Nanobody variants against an actinomycete acyl carrier protein

The target was an acyl carrier protein from Actinomycetes, possibly one domain of a larger chain. The site was a mostly helical surface with adjoining loops, where hydrophobic side chains lay among acidic ones.

Target sequence: MSTEPTEAPARDEVESTVHRLLAEILYVEPEEVDLETGFIDLGLDSILAVEYVAQLKSELGVSETIEELHDLGTPRALVDHILAESAAA

Starting nanobody (VHH): QVQLQESGGGLVQAGGSLRLSCAASGSISSFLRMDWDRQAPGKQRELVATILRVGSIKYADSVKGRFTISRDNAKNTVYLQMNSLKPEDTAVYYCNALERLSFRHIEEYWGQGTQVTVSS

The two are predicted to dock like this:
Amino acid sequence: MSTEPTEAPARDEVESTVHRLLAEILYVEPEEVDLETGFIDLGLDSILAVEYVAQLKSELGVSETIEELHDLGTPRALVDHILAESAAA
Amino acid sequence: QVQLQESGGGLVQAGGSLRLSCAASGSISSFLRMDWDRQAPGKQRELVATILRVGSIKYADSVKGRFTISRDNAKNTVYLQMNSLKPEDTAVYYCNALERLSFRHIEEYWGQGTQVTVSS
């Protein structure tokens, strides 16, 4: 069986995955995380970000770098970026 | 306020082994990550090994295959098993941890360090 992600994901799937992975890695309740709270404010340091980027790649097939994550700043910006890149493909 | 105390350092001949311990004064089950860092004289501190709350483990390339990080939540302790030690592993080894105290409050803790000296 293929383990690679399939076609471009829907907004709801991207939002759900971005949100869930962040809550798991940062040990917060999913209900407490909104998409507008910055990664730095949530405690996503460079070490944790390596894990987050790896899990995003595994579940969504995306190749965001840690530098891009820092530039985007928030989960909302990340979701929008992922969707924009998948539409351009 | 969690305090971290390293132990297990010492003088060892090249090829030998040491096991470092980092004992926390409180529960470690909720820490986001715990790390071992090291700093040799005149050099920048470098990450040696990390263990994440979610279970992932990462090592510096220079220690892969020789060092093993582990944790025992019941004892609130993280370990670094160091095998096949080399003179270049000589450094002060520090335990570091990141804990979420509340949604908007993250705390970082550092131990005092333990000296590891590897003689040729």
């Amino acid at each position: 069986m293929s383990t690679e992600p399939t076609e471009a994901p829907a907004r709801d799937e991207v939002e759900s995955t971005v949100h869930r992975l962040l809550a798991e890695i940062l040990y917060v309740e999913p209900e407490e995380v909104d998409l507008e709270t910055g990664f730095i404010d949530l405690g996503l340091d460079s070490i944790l970000a390596v894990e987050y980027v790896a899990q995003l790649k595994s579940e969504l097939g995306v190749s965001e770098t840690i530098e891009e994550l820092h530039d985007l700043g928030t989960p909302r910006a990340l979701v929008d970026h992922i969707l924009a890149e998948s539409a351009a493909a | 306020q969690v305090q971290l105390q390293e132990s297990g350092g010492g003088l060892v001949q090249a090829g030998g082994s040491l096991r470092l311990s980092c004992a926390a004064s409180g529960s470690i089950s909720s820490f986001l990550r715990m790390d071992w860092d090291r700093q040799a004289p005149g050099k920048q501190r470098e990450l040696v090994a990390t263990i994440l709350r979610v279970g992932s483990i990462k090592y510096a390339d220079s220690v892969k295959g020789r060092f093993t990080i582990s944790r025992d939540n019941a004892k609130n302790t993280v370990y670094l098993q160091m095998n096949s030690l080399k003179p270049e592993d000589t450094a002060v080894y520090y335990c570091n941890a990141l804990e979420r105290l509340s949604f908007r409050h993250i705390e970082e803790y550092w131990g005092q360090g333990t000296q590891v000296t590897v003689s040729s």

Residues are numbered sequentially along each chain, not by an antibody scheme. Nothing was measured in the lab: every structure and outcome was computed.

In the starting model, the binder's CDR1 lay against target L26, Y27, D45, I47 and L48, and CDR2 against target E24, Y27, L48 and E51. CDR3 met target L26, V28, E32, L42 and G43, while framework L47 touched target I47. Each variant was made from the running best, initially this design, and compared with it. All mutations were in the binder.

With S56Y, the binder was predicted to bind the target far less readily. S56, in CDR2, had hydrogen-bonded to target E51, and the variant could not be docked with confidence. Tyrosine also has a hydroxyl, but carries it at the end of a large ring, probably too far out to replace that bond.

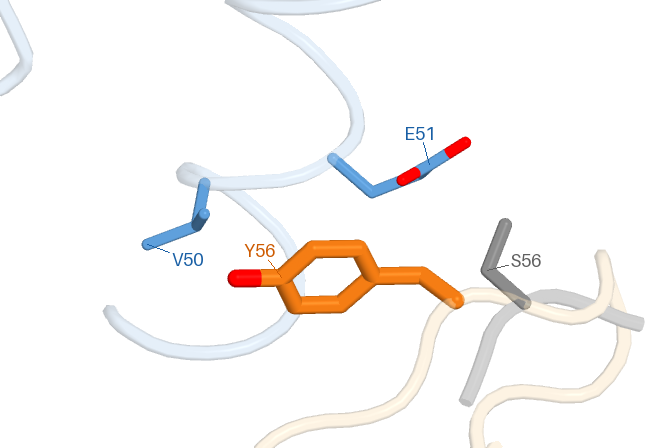
S56Y near target V50 and E51, with the old side chain gray, the new one orange and target residues blue. The close-ups each come from a single predicted structure, whose polar contacts are dashed; the text counts only contacts that most of the models share.

The next change was L52F, and the computed verdict was strongly destabilizing for binding. L52, in CDR2, had packed against target L48 and E51. No reliable complex emerged with phenylalanine. Since the side chain stayed hydrophobic, the likely trouble was the size and flat shape of the ring.

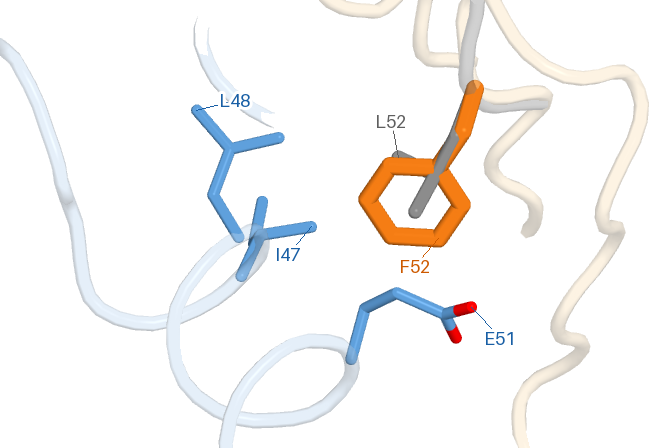
L52F laid onto the earlier design's pose, with target I47, L48 and E51.

Variant I106V was modelled as tighter than the running best. This CDR3 position packed on target G43 before and after, and binder R100 gained packing against target Y27. Glycine has no side chain, so a partner sits close to its backbone, and losing one carbon may have let CDR3 settle more snugly. I106V was carried forward.

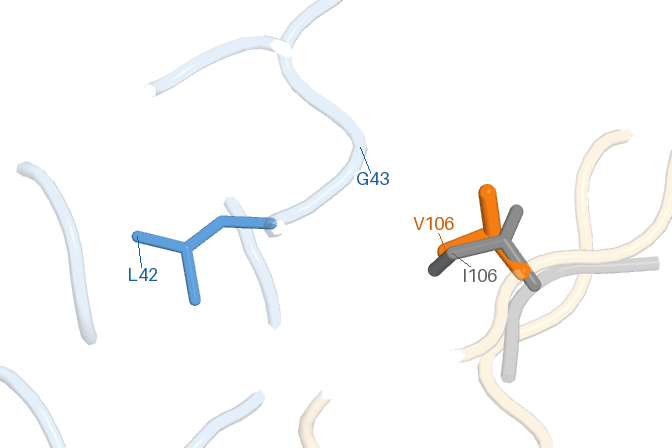
I106V beside target L42 and G43.

Carrying R33F/R104S, the binder was expected to engage the target much less readily. In CDR1, R33 had formed a salt bridge with target D45 and packed on I47 and L48. In CDR3, R104 had hydrogen-bonded to target T37. The variant had no dependable pose. Removing positive charges facing an acidic surface was a plausible cause, though the mutations could not be separated.

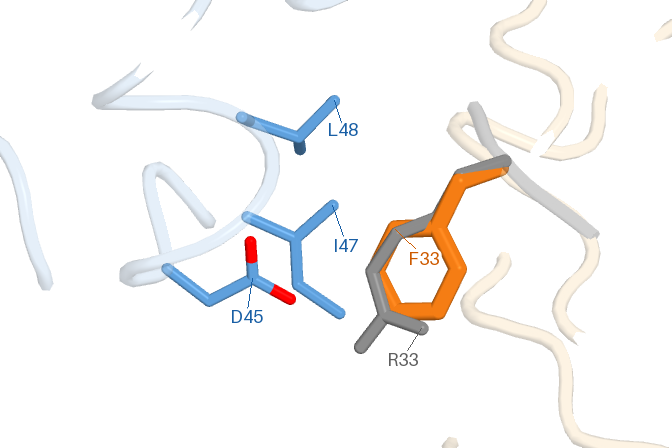
R33F laid onto the earlier design's pose, with target D45, I47 and L48.

For R33T/F103Y, the prediction was a large destabilization of binding. Threonine could not supply R33's salt bridge to target D45. Tyrosine added a hydroxyl to F103, a CDR3 ring that had rested on target V28, E32 and L42. The model found no convincing placement, and either the lost charge or the added polarity might have been responsible.

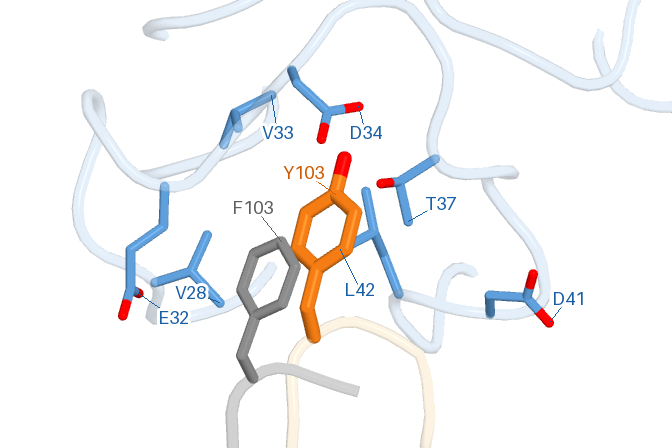
F103Y laid onto the earlier design's pose, with target residues including V28, E32 and L42.

L52I/R104K gave a binder computed to be looser than the running best. I52 still packed on target L48 and E51, and binder V54 gained packing on target E24. K104, however, only grazed target T37 and D41, without arginine's hydrogen bond. That suggested charge alone was not enough at 104, although isoleucine's different branching may also have cost something.

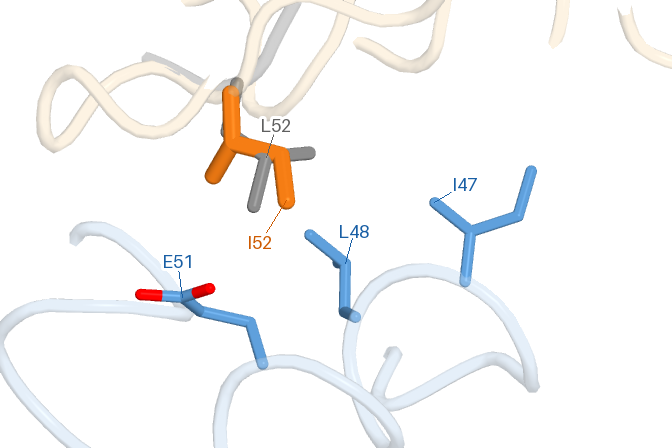
L52I with target I47, L48 and E51.

After S56D, the binder was predicted to bind less readily. Aspartate still lay against target E51, but the serine's hydrogen bond had given way to two negative charges close together. Their repulsion was the likely explanation.

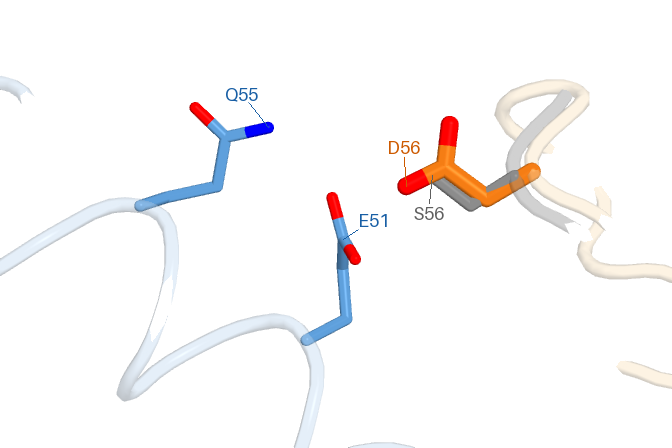
S56D with target E51 and Q55.

The change S29R/S56Q was computed to be strongly destabilizing for binding. S29, in CDR1, had only brushed target Y27, while S56 had bonded to target E51. No trustworthy pose remained. Glutamine can donate hydrogen bonds but is longer than serine, so the result fitted a need for a small donor at 56, without excluding harm from R29.

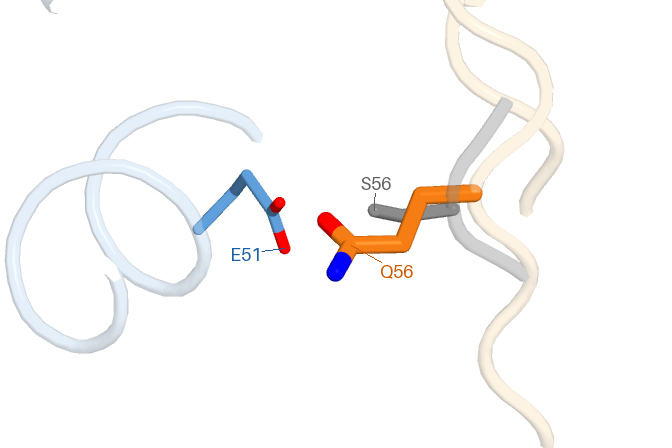
S56Q laid onto the earlier design's pose, with target E51.

Variant R104T was modelled as far looser than the running best. Where R104 had hydrogen-bonded to target T37, the variant yielded no credible complex. This single mutation showed that the position mattered in its own right. Threonine probably lacked the reach, and it also gave up a positive charge near target D41.

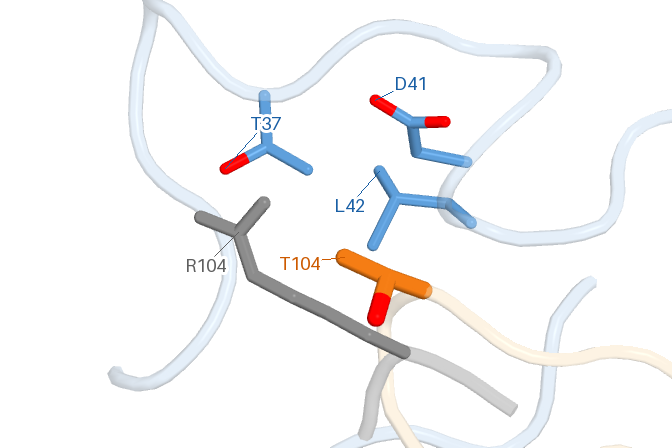
R104T laid onto the earlier design's pose, with target T37, D41 and L42.

With L32Y/F103P, the binder was expected to bind much less readily. L32, in CDR1, had nestled against target L26, Y27 and L48, and F103 had covered target V28, E32 and L42. The interface could no longer be modelled confidently. Tyrosine may have crowded the first patch, or proline may have uncovered the second and bent CDR3.

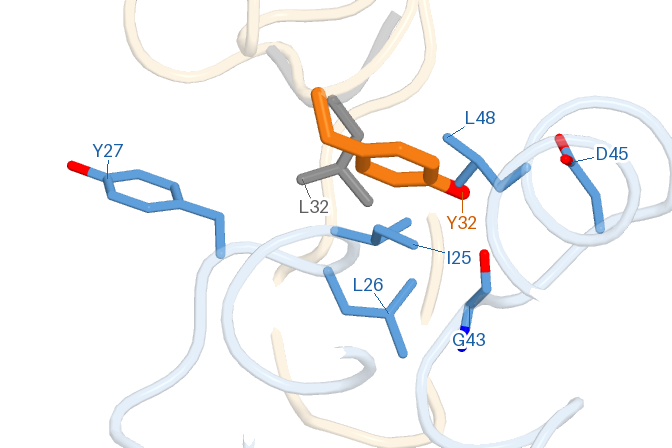
L32Y laid onto the earlier design's pose, with target residues including L26, Y27 and L48.

V54Q was next, with a computed verdict of destabilizing for binding. In the running best, this CDR2 valine made only glancing contact with target E24, I25 and E51. Glutamine was similarly peripheral, skimming target I25, E51 and Q55 without a hydrogen bond. These contacts did not explain the decline.

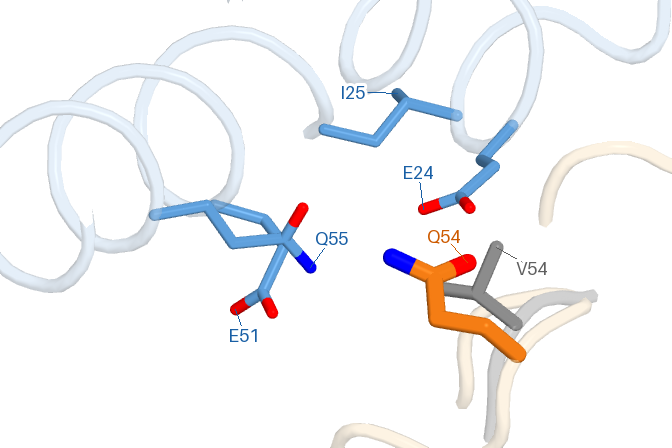
V54Q with target E24, I25, E51 and Q55.

L52Y/R104D left the binder far looser than the running best in the prediction, with no well-defined pose. L52's packing on target L48 and E51 was handed to a bulky ring, and R104, the partner of target T37, became an acid near target D41. Given L52F and R104T, either mutation might have been enough.

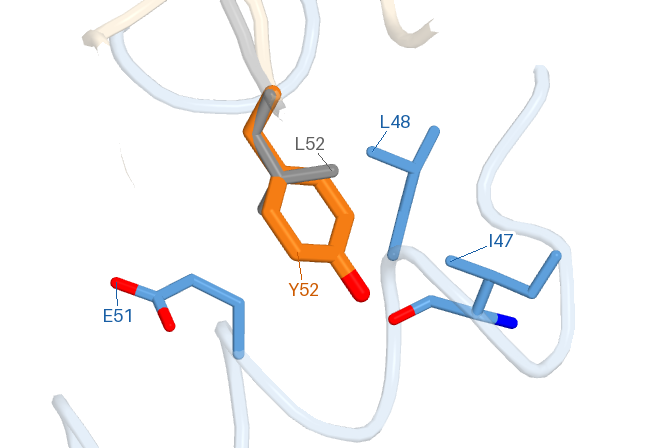
L52Y laid onto the earlier design's pose, with target I47, L48 and E51.

Bearing L32Y/R100Q, the binder was predicted to bind far less readily. R100, in CDR3, had hydrogen-bonded to the backbone of target L26 and L42 and packed on Y27 and V28. The variant could not be placed reliably. Glutamine, shorter and neutral, seemed unlikely to span those backbone sites, but L32Y again altered the packing on target L26, Y27 and L48, so the cause stayed open.

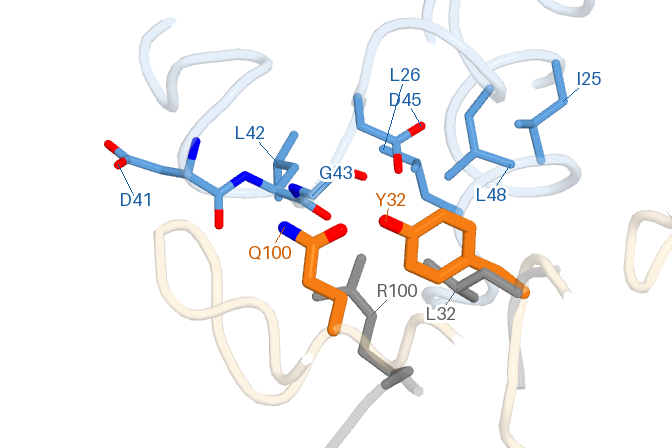
L32Y/R100Q laid onto the earlier design's pose, with target residues including L26, L42 and L48.

The computed effect of S29T/R53H was strongly destabilizing for binding. T29 made a backbone hydrogen bond with target Y27, which serine had hardly touched, and H53 in CDR2 packed on Y27 as arginine had. Binder R100 lost its own packing on that tyrosine. The contacts did not account for so large a drop, and an added hydrogen bond was evidently no guarantee of improvement.

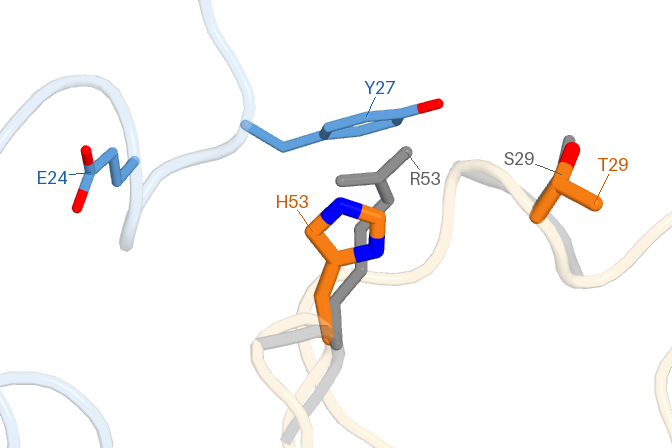
S29T/R53H with target E24 and Y27.

Variant V106P was modelled as much looser than the running best. Valine had packed on target G43, whereas proline gave no dependable complex. The two are similar in size, but proline restricts the backbone and lacks an amide hydrogen, so it may have distorted CDR3.

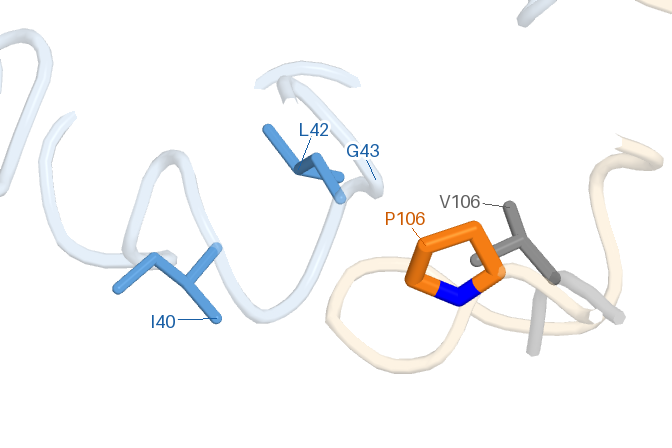
V106P laid onto the earlier design's pose, with target I40, L42 and G43.

With K58R/F103L, the binder was predicted to bind the target more readily. At the end of CDR2, K58's salt bridge to target E51 was replaced by R58 packing on target V50. L103 kept the contacts with target V28 and E32 but not L42, and binder R104 gained packing on target T37. A smaller residue at 103 may have let its neighbor settle, or the new contact with V50 may have helped; neither mutation was tested alone. Both were carried forward with I106V.

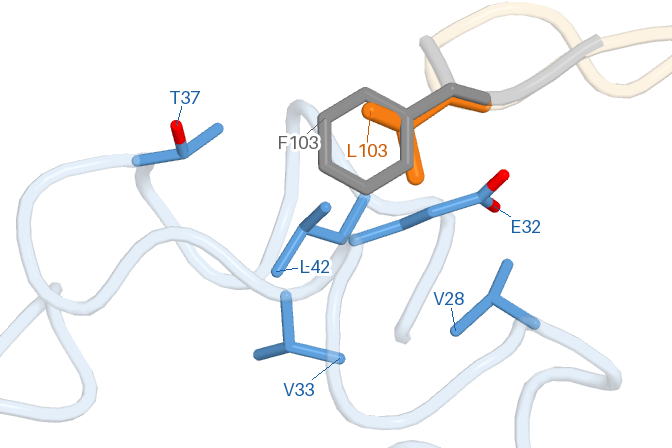
F103L with target residues including V28, E32, T37 and L42.

The change L52S/R100I drew a computed verdict of strongly destabilizing for binding, and no convincing pose was found. Serine offered little to replace L52's packing on target L48 and E51. Isoleucine's side chain could not make R100's hydrogen bonds to the backbone of target L26 and L42. Both losses could have contributed.

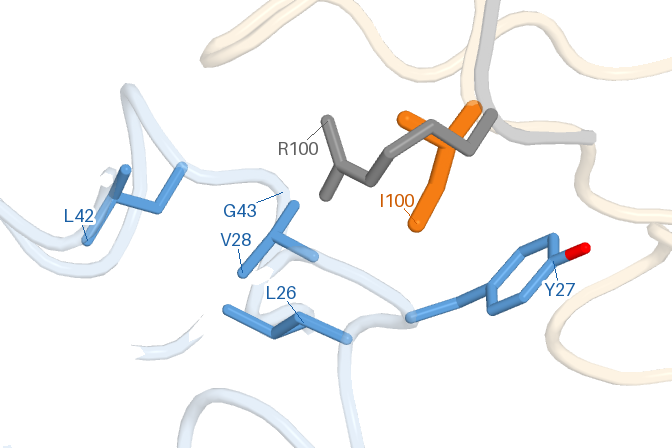
R100I laid onto the earlier design's pose, with target L26, Y27, V28, L42 and G43.

The reversion V106I was modelled as looser than the running best. Isoleucine still packed on target G43, and binder V54 gained packing on target E51. However, binder L32 and R33 lost their packing on target L48, as did binder T50 on target I47. The extra carbon may have tilted the binder away from that helix. Valine had now been preferred in two backgrounds.

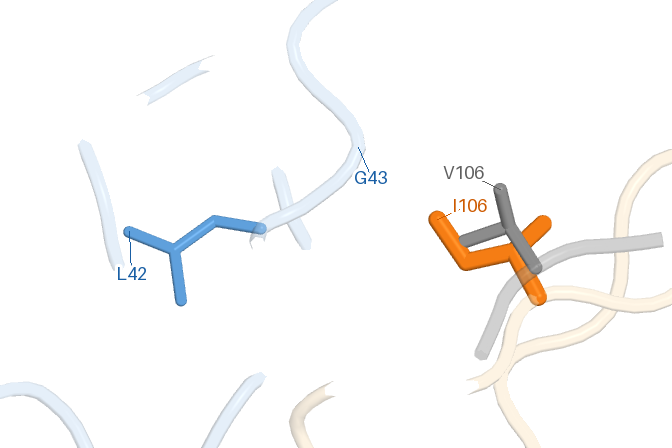
V106I beside target L42 and G43.

Given L52G, the binder was expected to bind far less readily. Glycine removed the side chain that had packed on target L48 and E51, and the complex could not be modelled with confidence. A gap at the interface and a more flexible CDR2 were plausible causes. Together with L52F, this suggested a space suited to a medium-sized aliphatic residue.

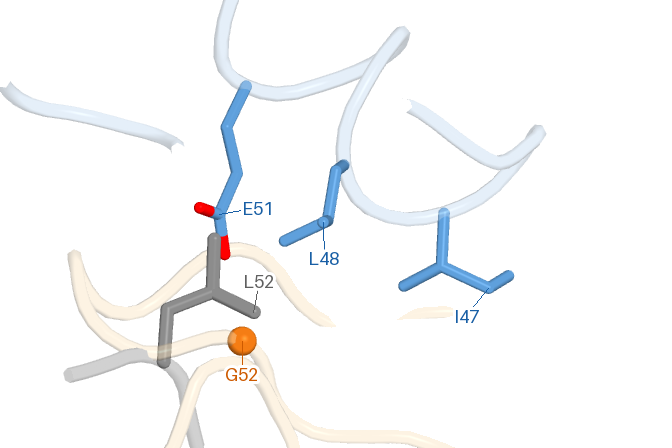
L52G laid onto the earlier design's pose, with target I47, L48 and E51.

The best design overall was K58R/F103L/I106V. It had a confidently modelled interface and was predicted to bind better than the start.

Final sequence: QVQLQESGGGLVQAGGSLRLSCAASGSISSFLRMDWDRQAPGKQRELVATILRVGSIRYADSVKGRFTISRDNAKNTVYLQMNSLKPEDTAVYYCNALERLSLRHVEEYWGQGTQVTVSS

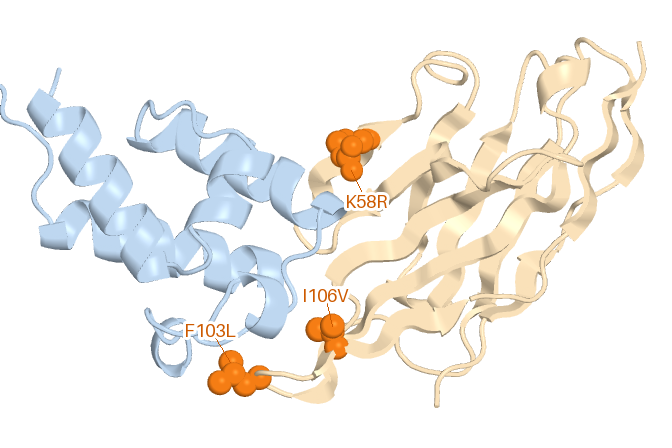
The whole final complex, with the target pale blue, the binder pale orange and the side chains that differ from the start as orange spheres.

For this target, the predictions favored moderately sized aliphatic side chains at the packing positions: binder L52 against target L48 and E51, and V106 against target G43. They also favored a small, neutral hydrogen-bond donor, S56, facing target E51, and a long arginine, R104, reaching target T37. Single mutations supported each of these, as well as keeping binder V54. R58 on target V50 and L103 on target V28 and E32 were favored as a pair, even at the cost of a salt bridge.

The modelled interface also rested on binder L32 in the patch of target L26, Y27 and L48, on R33 pairing with target D45, and on R100 bonding to the backbone of target L26 and L42. The case for keeping these came from their contacts and from double mutants only. The predictions argued against an aromatic ring or glycine at binder position 52, bulk or negative charge at 56, a short side chain at 104, and proline or the larger isoleucine at 106.